# Side-chain swaps in a minibinder for a lipocalin-like protein

The target, a lipocalin-like domain-containing protein from Cytophagales: MFFVLAFMTISFTSCDEDDVVNYADDLPGTYENILAGDINVEGAINVITLSNKGDSEALTKDIIVEITDKTTETNAGVETVRYSTNNNDVDITRIEGVISITVTGGEYVQNVTNLYVGTKSVE

The starting binder, 86 residues long: SEAVLRFMRENLDDIVREAFRRSDDPEHRRLGDDPSVSTVDLVQRALGNINLQVNLIRVLKEKMPGQSPPERVRAAVQVAKELARQ

Modelled complex:
């Protein structure tokens, strides 16, 4: 009991970086596809992991992506947020309250079009 | 709400096609007018293209002003899923 509690307390103190901006803080959650199965997104500071939810086989493997920037712009009166990544096959945008993750390539996606689009509604 | 889903079931095809017809890309406009392209296919294409998705959100806002953006898109995705299972 004490060792586990003390270890976790020390870890929190050692990892307390007040100046760190987490571009990925709104990305974790379940993303849905109309035809293929759902995926889950788990997050750490500026890193996400995409994985199949439950028995879904939408992705061929887990995908770890670093989020390197977060940019907001307005297109025709609609606010969009683009999340820059270290992986050219993963595109992430938020348009109003809807986040879309697009994964491309037969290395990652289990369908004939090699394209997965997942959406999450942020409230 | 059930009323929102009923409205979406009746109107999603028209809504998504209008989103395509508003595009600066002539091929998108052709797809929006092509009756052989299904509602499900159009919604999938729109969610995977930032410009079409912006148009879709604008058309949804015009048709459903009493709903929030996530409520509108969630209803569209849910109805598209229902259509895909038929």
């Amino acid at each position: 009991m004490f060792f586990v509690l003390a270890f976790m307390t020390i870890s929190f103190t050692s990892c307390d970086e007040d100046d760190v901006v987490n571009y990925a803080d709104d990305l974790p959650g379940t993303y849905e596809n109309i035809l293929a199965g759902d995926i889950n997104v788990e997050g750490a500071i500026n890193v996400i992991t995409l994985s199949n939810k439950g028995d879904s086989e939408a992705l061929t493997k887990d995908i770890i992506v670093e989020i390197t920037d977060k940019t907001t712009e307005t297109n025709a009166g609609v606010e969009t947020v683009r999340y820059s990544t270290n992986n050219n096959d993963v595109d992430i945008t938020r348009i109003e309250g809807v986040i879309s993750i697009t994964v491309t390539g037969g290395e990652y996606v289990q369908n004939v079009t090699n394209l997965y689009v997942g959406t999450k509604s942020v409230e | 709400s059930e009323a929102v889903l009923r409205f979406m079931r009746e109107n999603l095809d028209d809504i998504v096609r209008e989103a395509f017809r508003r595009s600066d890309d002539p091929e998108h406009r052709r797809l929006g007018d092509d009756p052989s392209v299904s509602t499900v296919d159009l919604v999938q294409r729109a969610l995977g293209n930032i410009n079409l998705q912006v148009n879709l959100i604008r058309v949804l806002k015009e048709k459903m002003p009493g709903q929030s953006p996530p409520e509108r898109v969630r209803a569209a995705v849910q109805v598209a899923k229902e259509l895909a299972r038929q």

The site spans target strands carrying Glu32, Val78, Ile95, Val98 and Ser100, and loops carrying Ile34, Leu35 and Ala76. The binder meets it with helices 3, 4 and 5. All structures and changes in binding here are computed, not measured.

Each variant is made from, and compared with, the best design so far, called the parent sequence. Swapped residues belong to the binder, and the residues they contact belong to the target.

## Isoleucine in place of Gln44, leucine in place of Ala84

Gln44, in helix 3, rests on target Ile34 and Leu35, which Ala84, in helix 5, only grazes. Is this variant beneficial, detrimental or neutral?

Prediction: Strongly detrimental. No reliable bound structure emerges, and the parent sequence stays. Leucine may crowd the target loop, but the swaps cannot be judged separately.

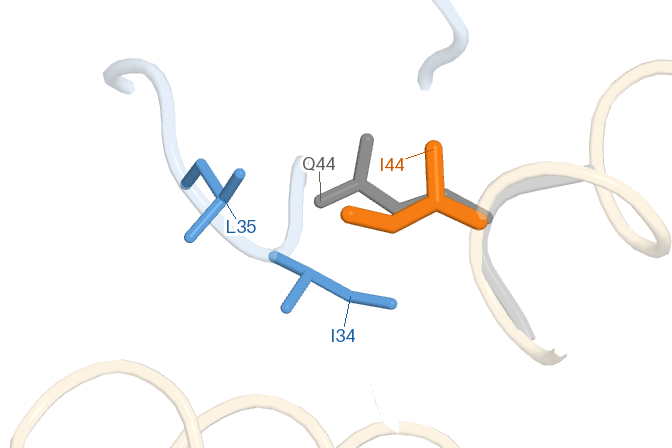
Isoleucine in place of Gln44, overlaid on the parent's pose near Ile34 and Leu35, with the old side chain gray, the new orange and target residues blue. Only one of the repeated predictions is pictured each time, with dashes for its possible hydrogen bonds; the text goes by what most predictions agree on, which may be fewer bonds.

## Alanine in place of both Val54 and Ile57

Both helix 4 residues touch target Ile95, and Val54 also meets Val78. What is trimming them likely to do to binding?

Prediction: Likely little, so the parent sequence stays. Ala54 keeps Val78, Ala57 only brushes Ile95 and Glu96, and binder Pro70 leaves Gly97. The contacts do not explain why these losses cost so little.

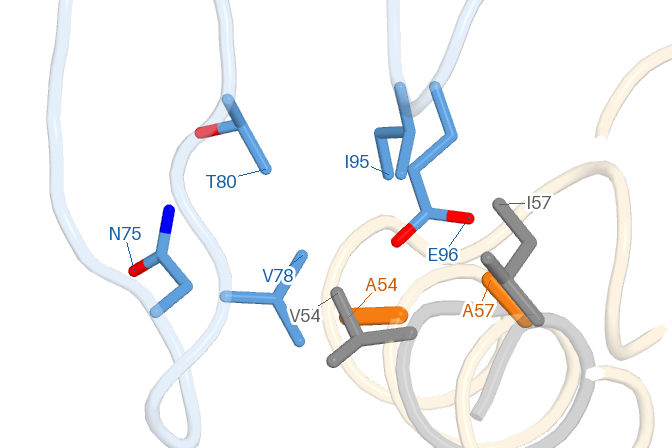
Alanine in place of Val54 and Ile57, near target Val78 and Ile95.

## Leucine in place of Gln53, alanine in place of Pro69

Gln53, in helix 4, touches target Ile95 and hydrogen-bonds to Ser100. Pro69, in helix 5, rests on Glu96. Do these swaps tend to improve or spoil binding?

Prediction: They tend to improve it greatly, and both carry forward. Leu53 keeps Ile95 without the hydrogen bond, while Ala69 makes only glancing contact. Binder Leu47 replaces Gln44 against Ile34. Leucine probably suits the nonpolar surface better than an amide, though either swap may contribute.

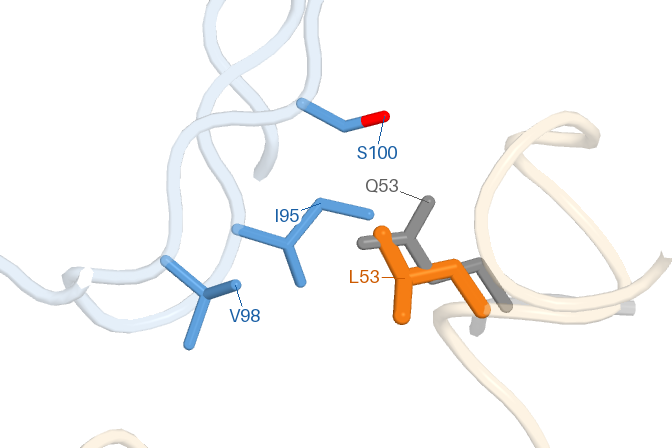
Leucine in place of Gln53, near target Ile95, Val98 and Ser100.

## Arginine in place of Val4, glycine in place of Arg58

Val4, in helix 1, has no lasting target contact. Arg58, in helix 4, touches target Val78 and hydrogen-bonds to the Ala76 backbone. What happens to binding?

Prediction: It likely goes up, and both swaps carry forward. Neither new residue holds a contact, but binder Pro70 gains Val98. Removing the long arginine may let the helices settle better.

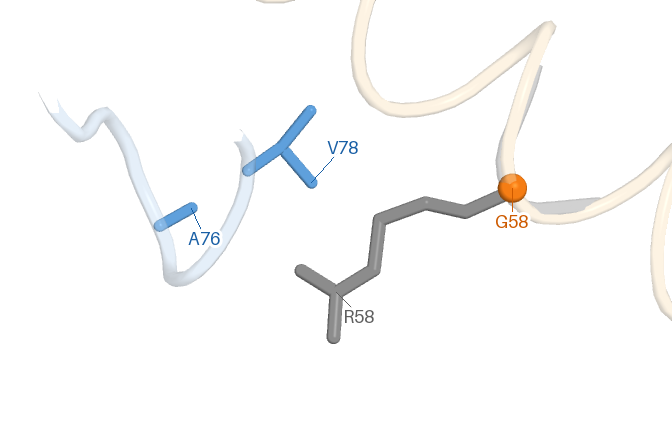
Glycine in place of Arg58, near target Ala76 and Val78.

## Valine in place of Ile57, arginine in place of Gly58

Ile57 now lies against target Ile95 and Val98, while Gly58 has no steady partner. Are these swaps harmful or helpful?

Prediction: Harmful, and neither is kept. Arg58 regains its contacts, but Val57 reaches only Ile95. Binder Pro70 also loses Val98, and Lys81 loses a salt bridge to Asp38. The restored hydrogen bond apparently cannot offset these losses.

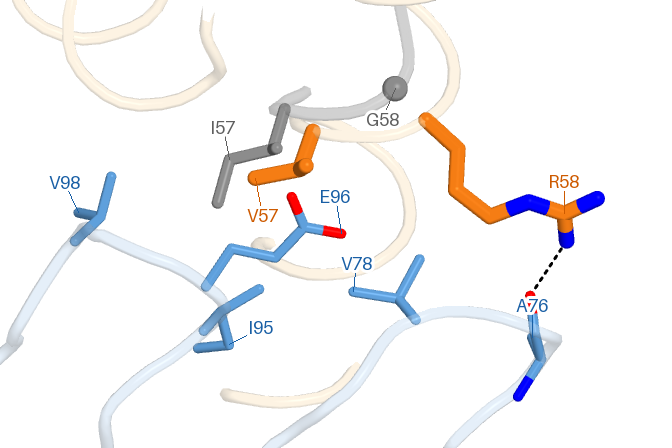
Valine in place of Ile57 and arginine in place of Gly58, near target Ala76, Val78, Ile95 and Val98.

## Valine in place of Ile50 and Gln67, asparagine in place of Arg74

Ile50, in helix 4, meets target Thr80 and Thr93. Loop residue Gln67 has no steady partner. Arg74, in helix 5, touches Val122 and hydrogen-bonds to its backbone. Which label fits: beneficial, detrimental or neutral?

Prediction: Beneficial, and all three carry forward. Val50 adds Asn75 to its partners, Val67 stays clear, and Asn74 still touches Val122. Binder Gln78 gains a hydrogen bond to Glu32. The compact valine may nestle better among the threonines, though no swap is isolated.

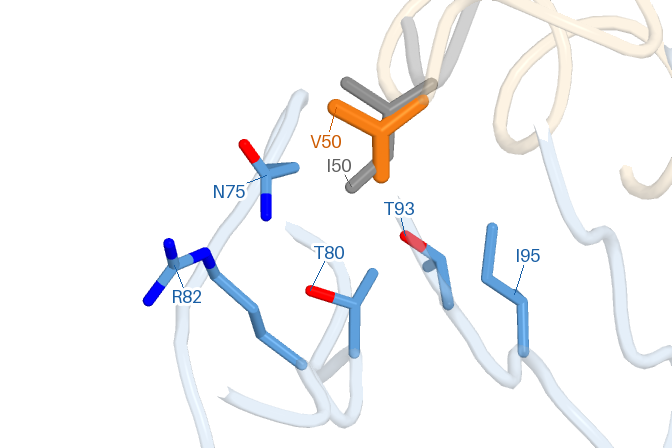
Valine in place of Ile50, near target Asn75, Thr80 and Thr93.

## Lysine in place of Asn74, valine in place of Ala84

Asn74 touches target Val122, and Ala84 skims Ile34 and Leu35. What is this pair likely to do to binding?

Prediction: Likely diminish it, so the parent sequence stays. Val84 settles on Leu35, but Lys74 finds no lasting partner and binder Gln78 loses its bond to Glu32. Helix 5 may shift unfavorably.

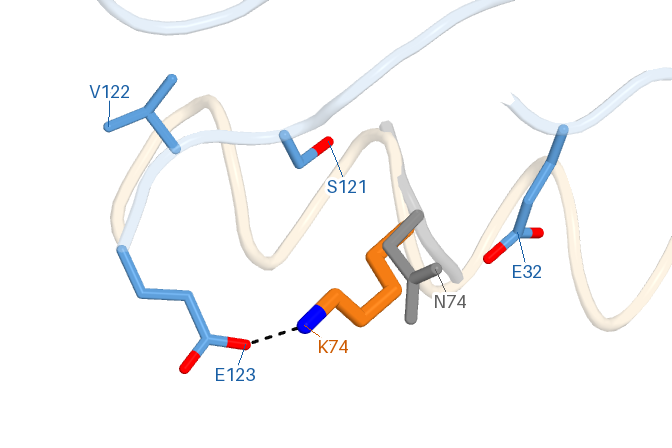
Lysine in place of Asn74, near target Glu32 and Val122.

## Isoleucine in place of Ala69, lysine in place of Arg72

In helix 5, Ala69 brushes target Glu96 and Val98, while Arg72 holds no contact. Would these swaps improve or spoil binding?

Prediction: They tend to spoil it and are dropped. Lys72 stays clear, Ile69 presses on Glu96, and binder Lys61 forms a salt bridge with that glutamate. However, Ile57 loses Val98, perhaps because the added bulk pushes it away.

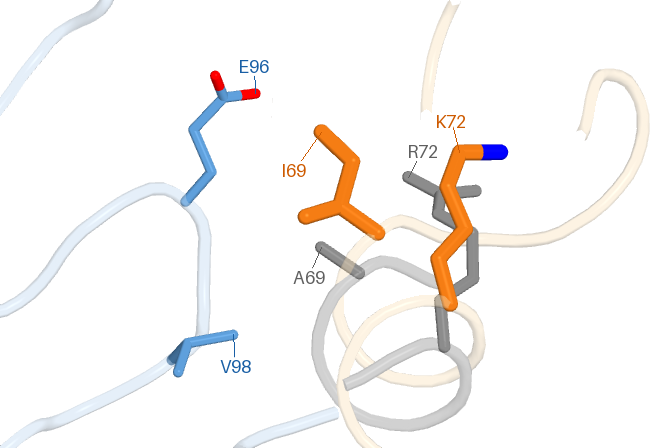
Isoleucine in place of Ala69 and lysine in place of Arg72, with target Glu96 and Val98.

## Tyrosine in place of Val54, glutamine in place of Pro70, glutamate in place of Ala80

Val54 meets target Ala76, Val78 and Ile95. In helix 5, Pro70 covers Gly97 and Val98, and Ala80 touches Ile34. What happens to binding in this variant?

Prediction: It likely falls sharply, so nothing is kept. Tyr54 hydrogen-bonds to the Asn75 backbone but retains only Val78 of its old partners. Gln70 moves to Val122, and Glu80 puts a charge against nonpolar Ile34. Binder Val43 and Val50 lose contacts, suggesting a disturbed fit.

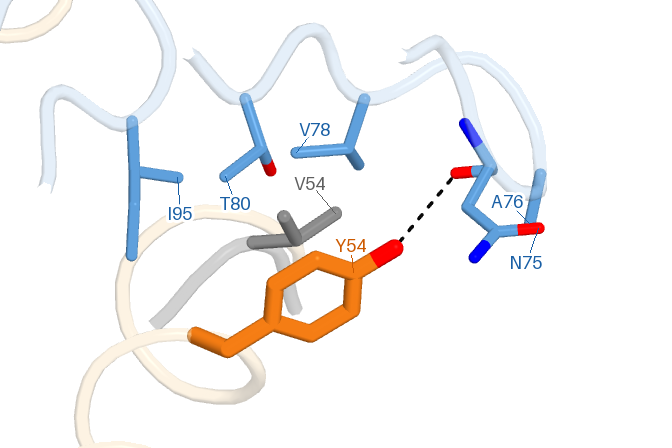
Tyrosine in place of Val54, near target Asn75, Val78 and Ile95.

## Methionine in place of Val40, tryptophan in place of Val54, leucine in place of Asn74

Val40, in helix 3, grazes target Ile34 and Leu35. Val54 sits among Ala76, Val78 and Ile95, and Asn74 touches Val122. Is this combination harmful or helpful?

Prediction: Very harmful, and it is dropped. Met40 holds no contact, Leu74 only skims Thr119, and Trp54 keeps just Val78. Binder Val50 loses Thr80. As with tyrosine, the ring may be too large for position 54.

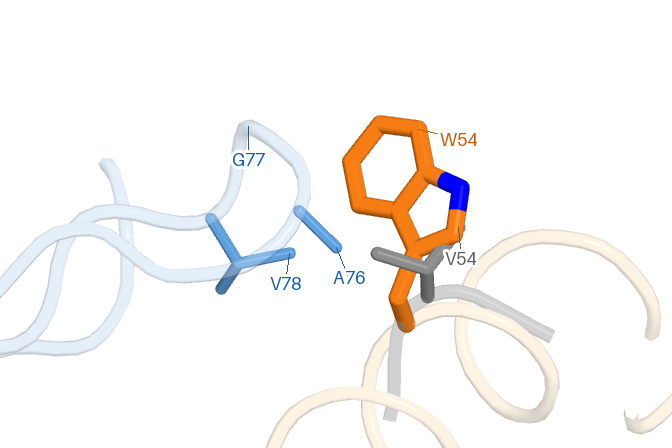
Tryptophan in place of Val54 near target Ala76 and Val78, with the parent overlaid on the new pose.

## Proline in place of Ile57, valine in place of Ala69

Ile57 bridges target Ile95 and Val98, and Ala69 lightly touches Glu96 and Val98. Is the pair beneficial, detrimental or neutral?

Prediction: Strongly detrimental. The complex cannot be modelled with confidence, and the parent sequence stays. Proline lacks a backbone amide hydrogen and may break helix 4.

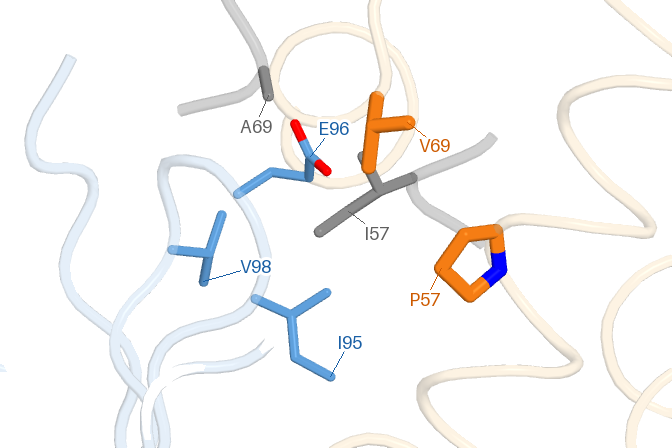
Proline in place of Ile57 and valine in place of Ala69, with target Ile95, Glu96 and Val98.

## Serine in place of Asn51, valine in place of Pro70, glycine in place of Ala84

Asn51, in helix 4, grazes target Asn75 and Ala76. Pro70 covers Gly97 and Val98, and Ala84 skims Ile34 and Leu35. What is the likely effect on binding?

Prediction: Likely a steep decline, so none is kept. Ser51 loses touch, Gly84 only brushes Leu35, and Val70 trades Val98 for Ser121 and Glu123. Binder Val50 and Val54 also lose partners, so the helices probably sit differently.

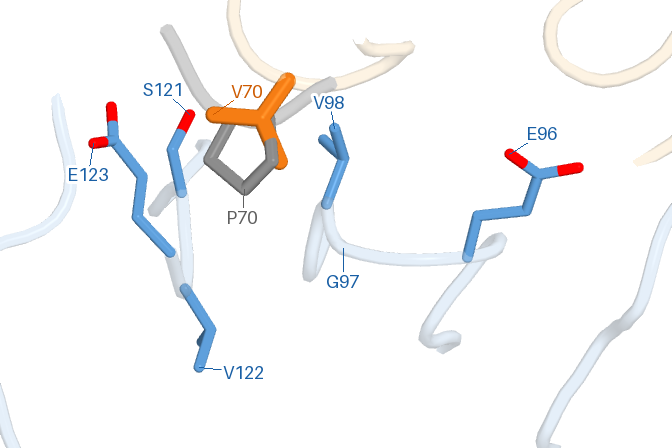
Valine in place of Pro70, near target Gly97, Val98, Ser121 and Glu123.

## Valine in place of Ile57, leucine in place of Lys81

Ile57 touches target Ile95 and Val98. Lys81, in helix 5, lies on Ile34 and forms a salt bridge with Glu32. Do these swaps tend to improve or spoil binding?

Prediction: They tend to spoil it badly, leaving no trustworthy pose, and are dropped. Val57 retained a pose earlier, so losing the lysine's charge is the likelier cause.

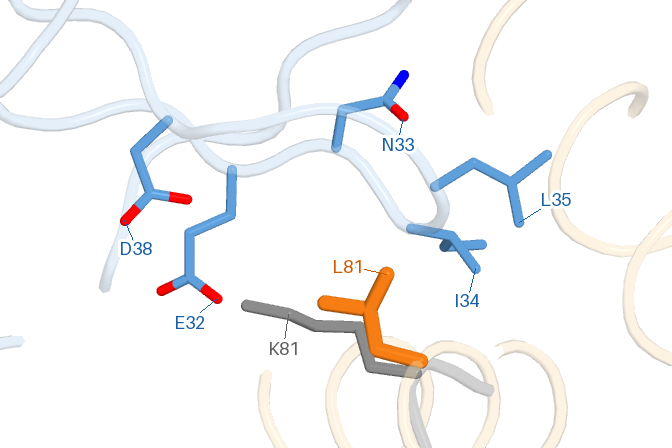
Leucine in place of Lys81, overlaid on the parent's pose near target Glu32, Ile34 and Asp38.

## Glutamine in place of Leu47, threonine in place of Val73

Leu47, in helix 3, hydrogen-bonds through its backbone to target Ser100. Val73, in helix 5, rests on Val98. What happens to binding?

Prediction: It likely drops steeply, and the parent sequence stays. No dependable complex emerges. Both swaps add polar groups, which may be costly to bury.

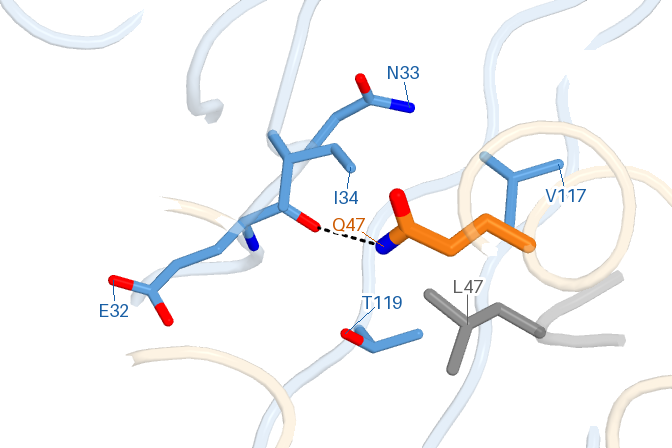
Glutamine in place of Leu47, near target Ile34, Val117 and Thr119.

## Glycine in place of Val43, asparagine in place of Leu53, lysine in place of Arg72

Val43, in helix 3, touches target Ile34, Leu53 touches Ile95, and Arg72 has no steady partner. Is this variant harmful or helpful?

Prediction: Very harmful, and it is dropped. The binder's placement becomes uncertain, plausibly because two nonpolar contacts are given up together.

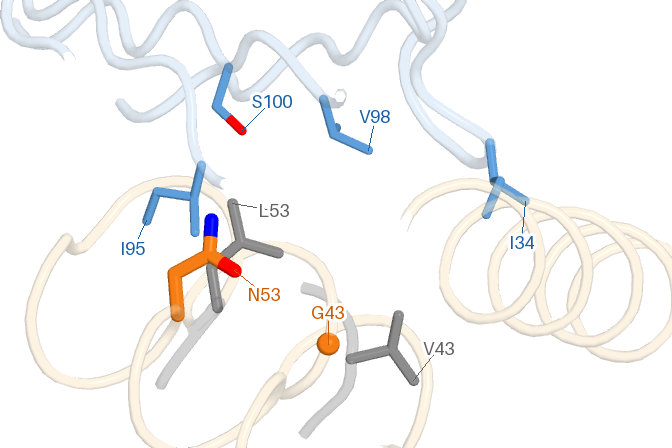
Asparagine in place of Leu53 and glycine in place of Val43, with target Ile34 and Ile95.

## Leucine in place of Val50, isoleucine in place of Ala84

Val50 fits against target Asn75, Thr80 and Thr93, while Ala84 grazes Ile34 and Leu35. Would you call this beneficial, detrimental or neutral?

Prediction: Strongly detrimental, so neither is kept. Ile84 presses on both loop residues, but Leu50 only skims Asp91, Thr93 and Ile95, and binder Val54 loses Ala76. Leucine's shape may fit the threonine patch poorly.

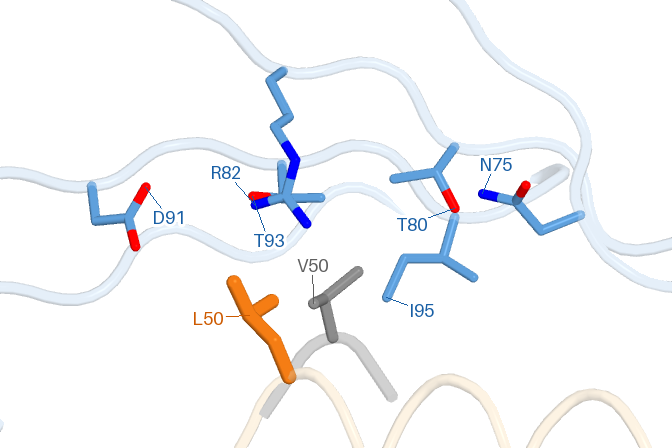
Leucine in place of Val50, near target Asn75, Thr80 and Thr93.

## Isoleucine in place of Gln44, proline in place of Val50, aspartate in place of Pro70

Gln44 rests on target Ile34 and Leu35, Val50 on Asn75, Thr80 and Thr93, and Pro70 on Gly97 and Val98. What are these swaps likely to do?

Prediction: Likely diminish binding, so the parent sequence stays. Ile44 keeps both partners, Pro50 keeps only Thr93, and Asp70 moves to Thr119. Binder Leu47 gains Leu115 and Val117, apparently too little compensation.

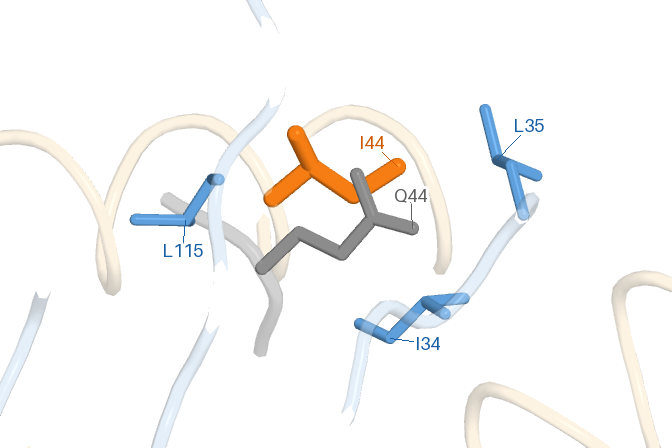
Isoleucine in place of Gln44, near target Ile34, Leu35 and Leu115.

## Isoleucine in place of Gln44, arginine in place of Gly58

Gln44 touches target Ile34 and Leu35, and Gly58 holds no contact. Does this pair tend to improve or spoil binding?

Prediction: It tends to spoil it and is dropped. Ile44 keeps its partners and Arg58 reaches Val78, but binder Val50 loses Asn75 and Thr80, and Val54 loses Ala76. Arginine may prop helix 4 away from the target.

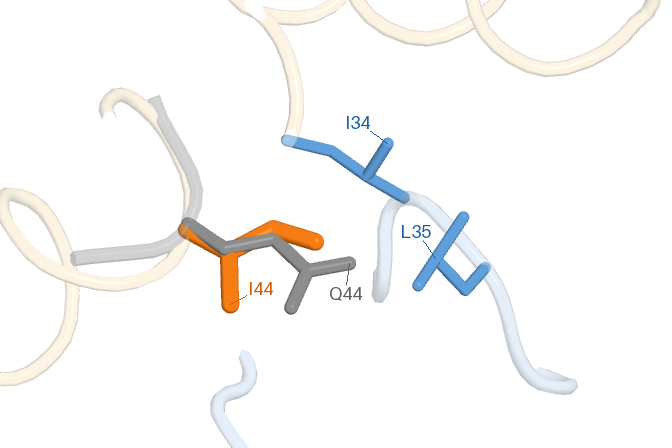
Isoleucine in place of Gln44, against target Ile34 and Leu35.

## The resulting design

The best design overall: SEARLRFMRENLDDIVREAFRRSDDPEHRRLGDDPSVSTVDLVQRALGNVNLLVNLIGVLKEKMPGVSAPERVNAAVQVAKELARQ

It carries Arg4, Val50, Leu53, Gly58, Val67, Ala69 and Asn74. Its modelled interface is confident, and it is predicted to bind far better than the start.

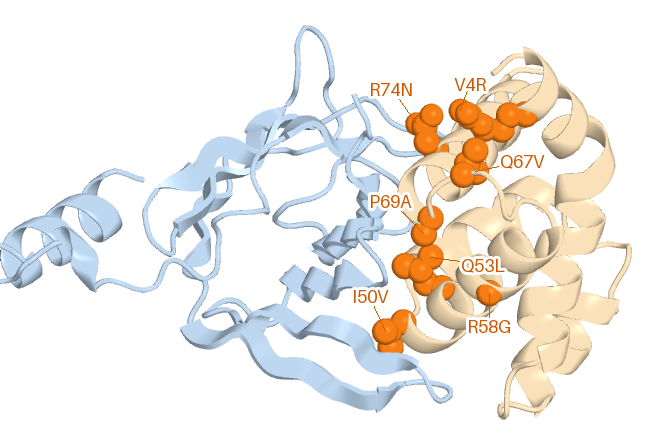
The final complex, with the target pale blue, the binder pale orange and changed side chains as orange spheres.

## What this target wants

The predictions favor modest nonpolar side chains across the target's strands: binder Val50 at Thr80 and Thr93, Leu53, Val54 and Ile57 around Ile95, and Pro70 and Val73 on Val98. Positions 54 and 57 tolerate alanine, without gain. Binder Val43, Gln44 and Ala80 cover target Ile34, and Leu47's backbone bonds to Ser100. Polar partners suit target Glu32, which pairs with binder Gln78 and Lys81, while binder Asn74 rests on Val122.

The predictions also favor small residues at binder positions 58 and 69, and alanine at 84. They discourage aromatic rings at 54, proline at 50 or 57, polar replacements for nonpolar contacts, and removing Lys81's charge. Every variant combines swaps, so each single-position preference remains an inference.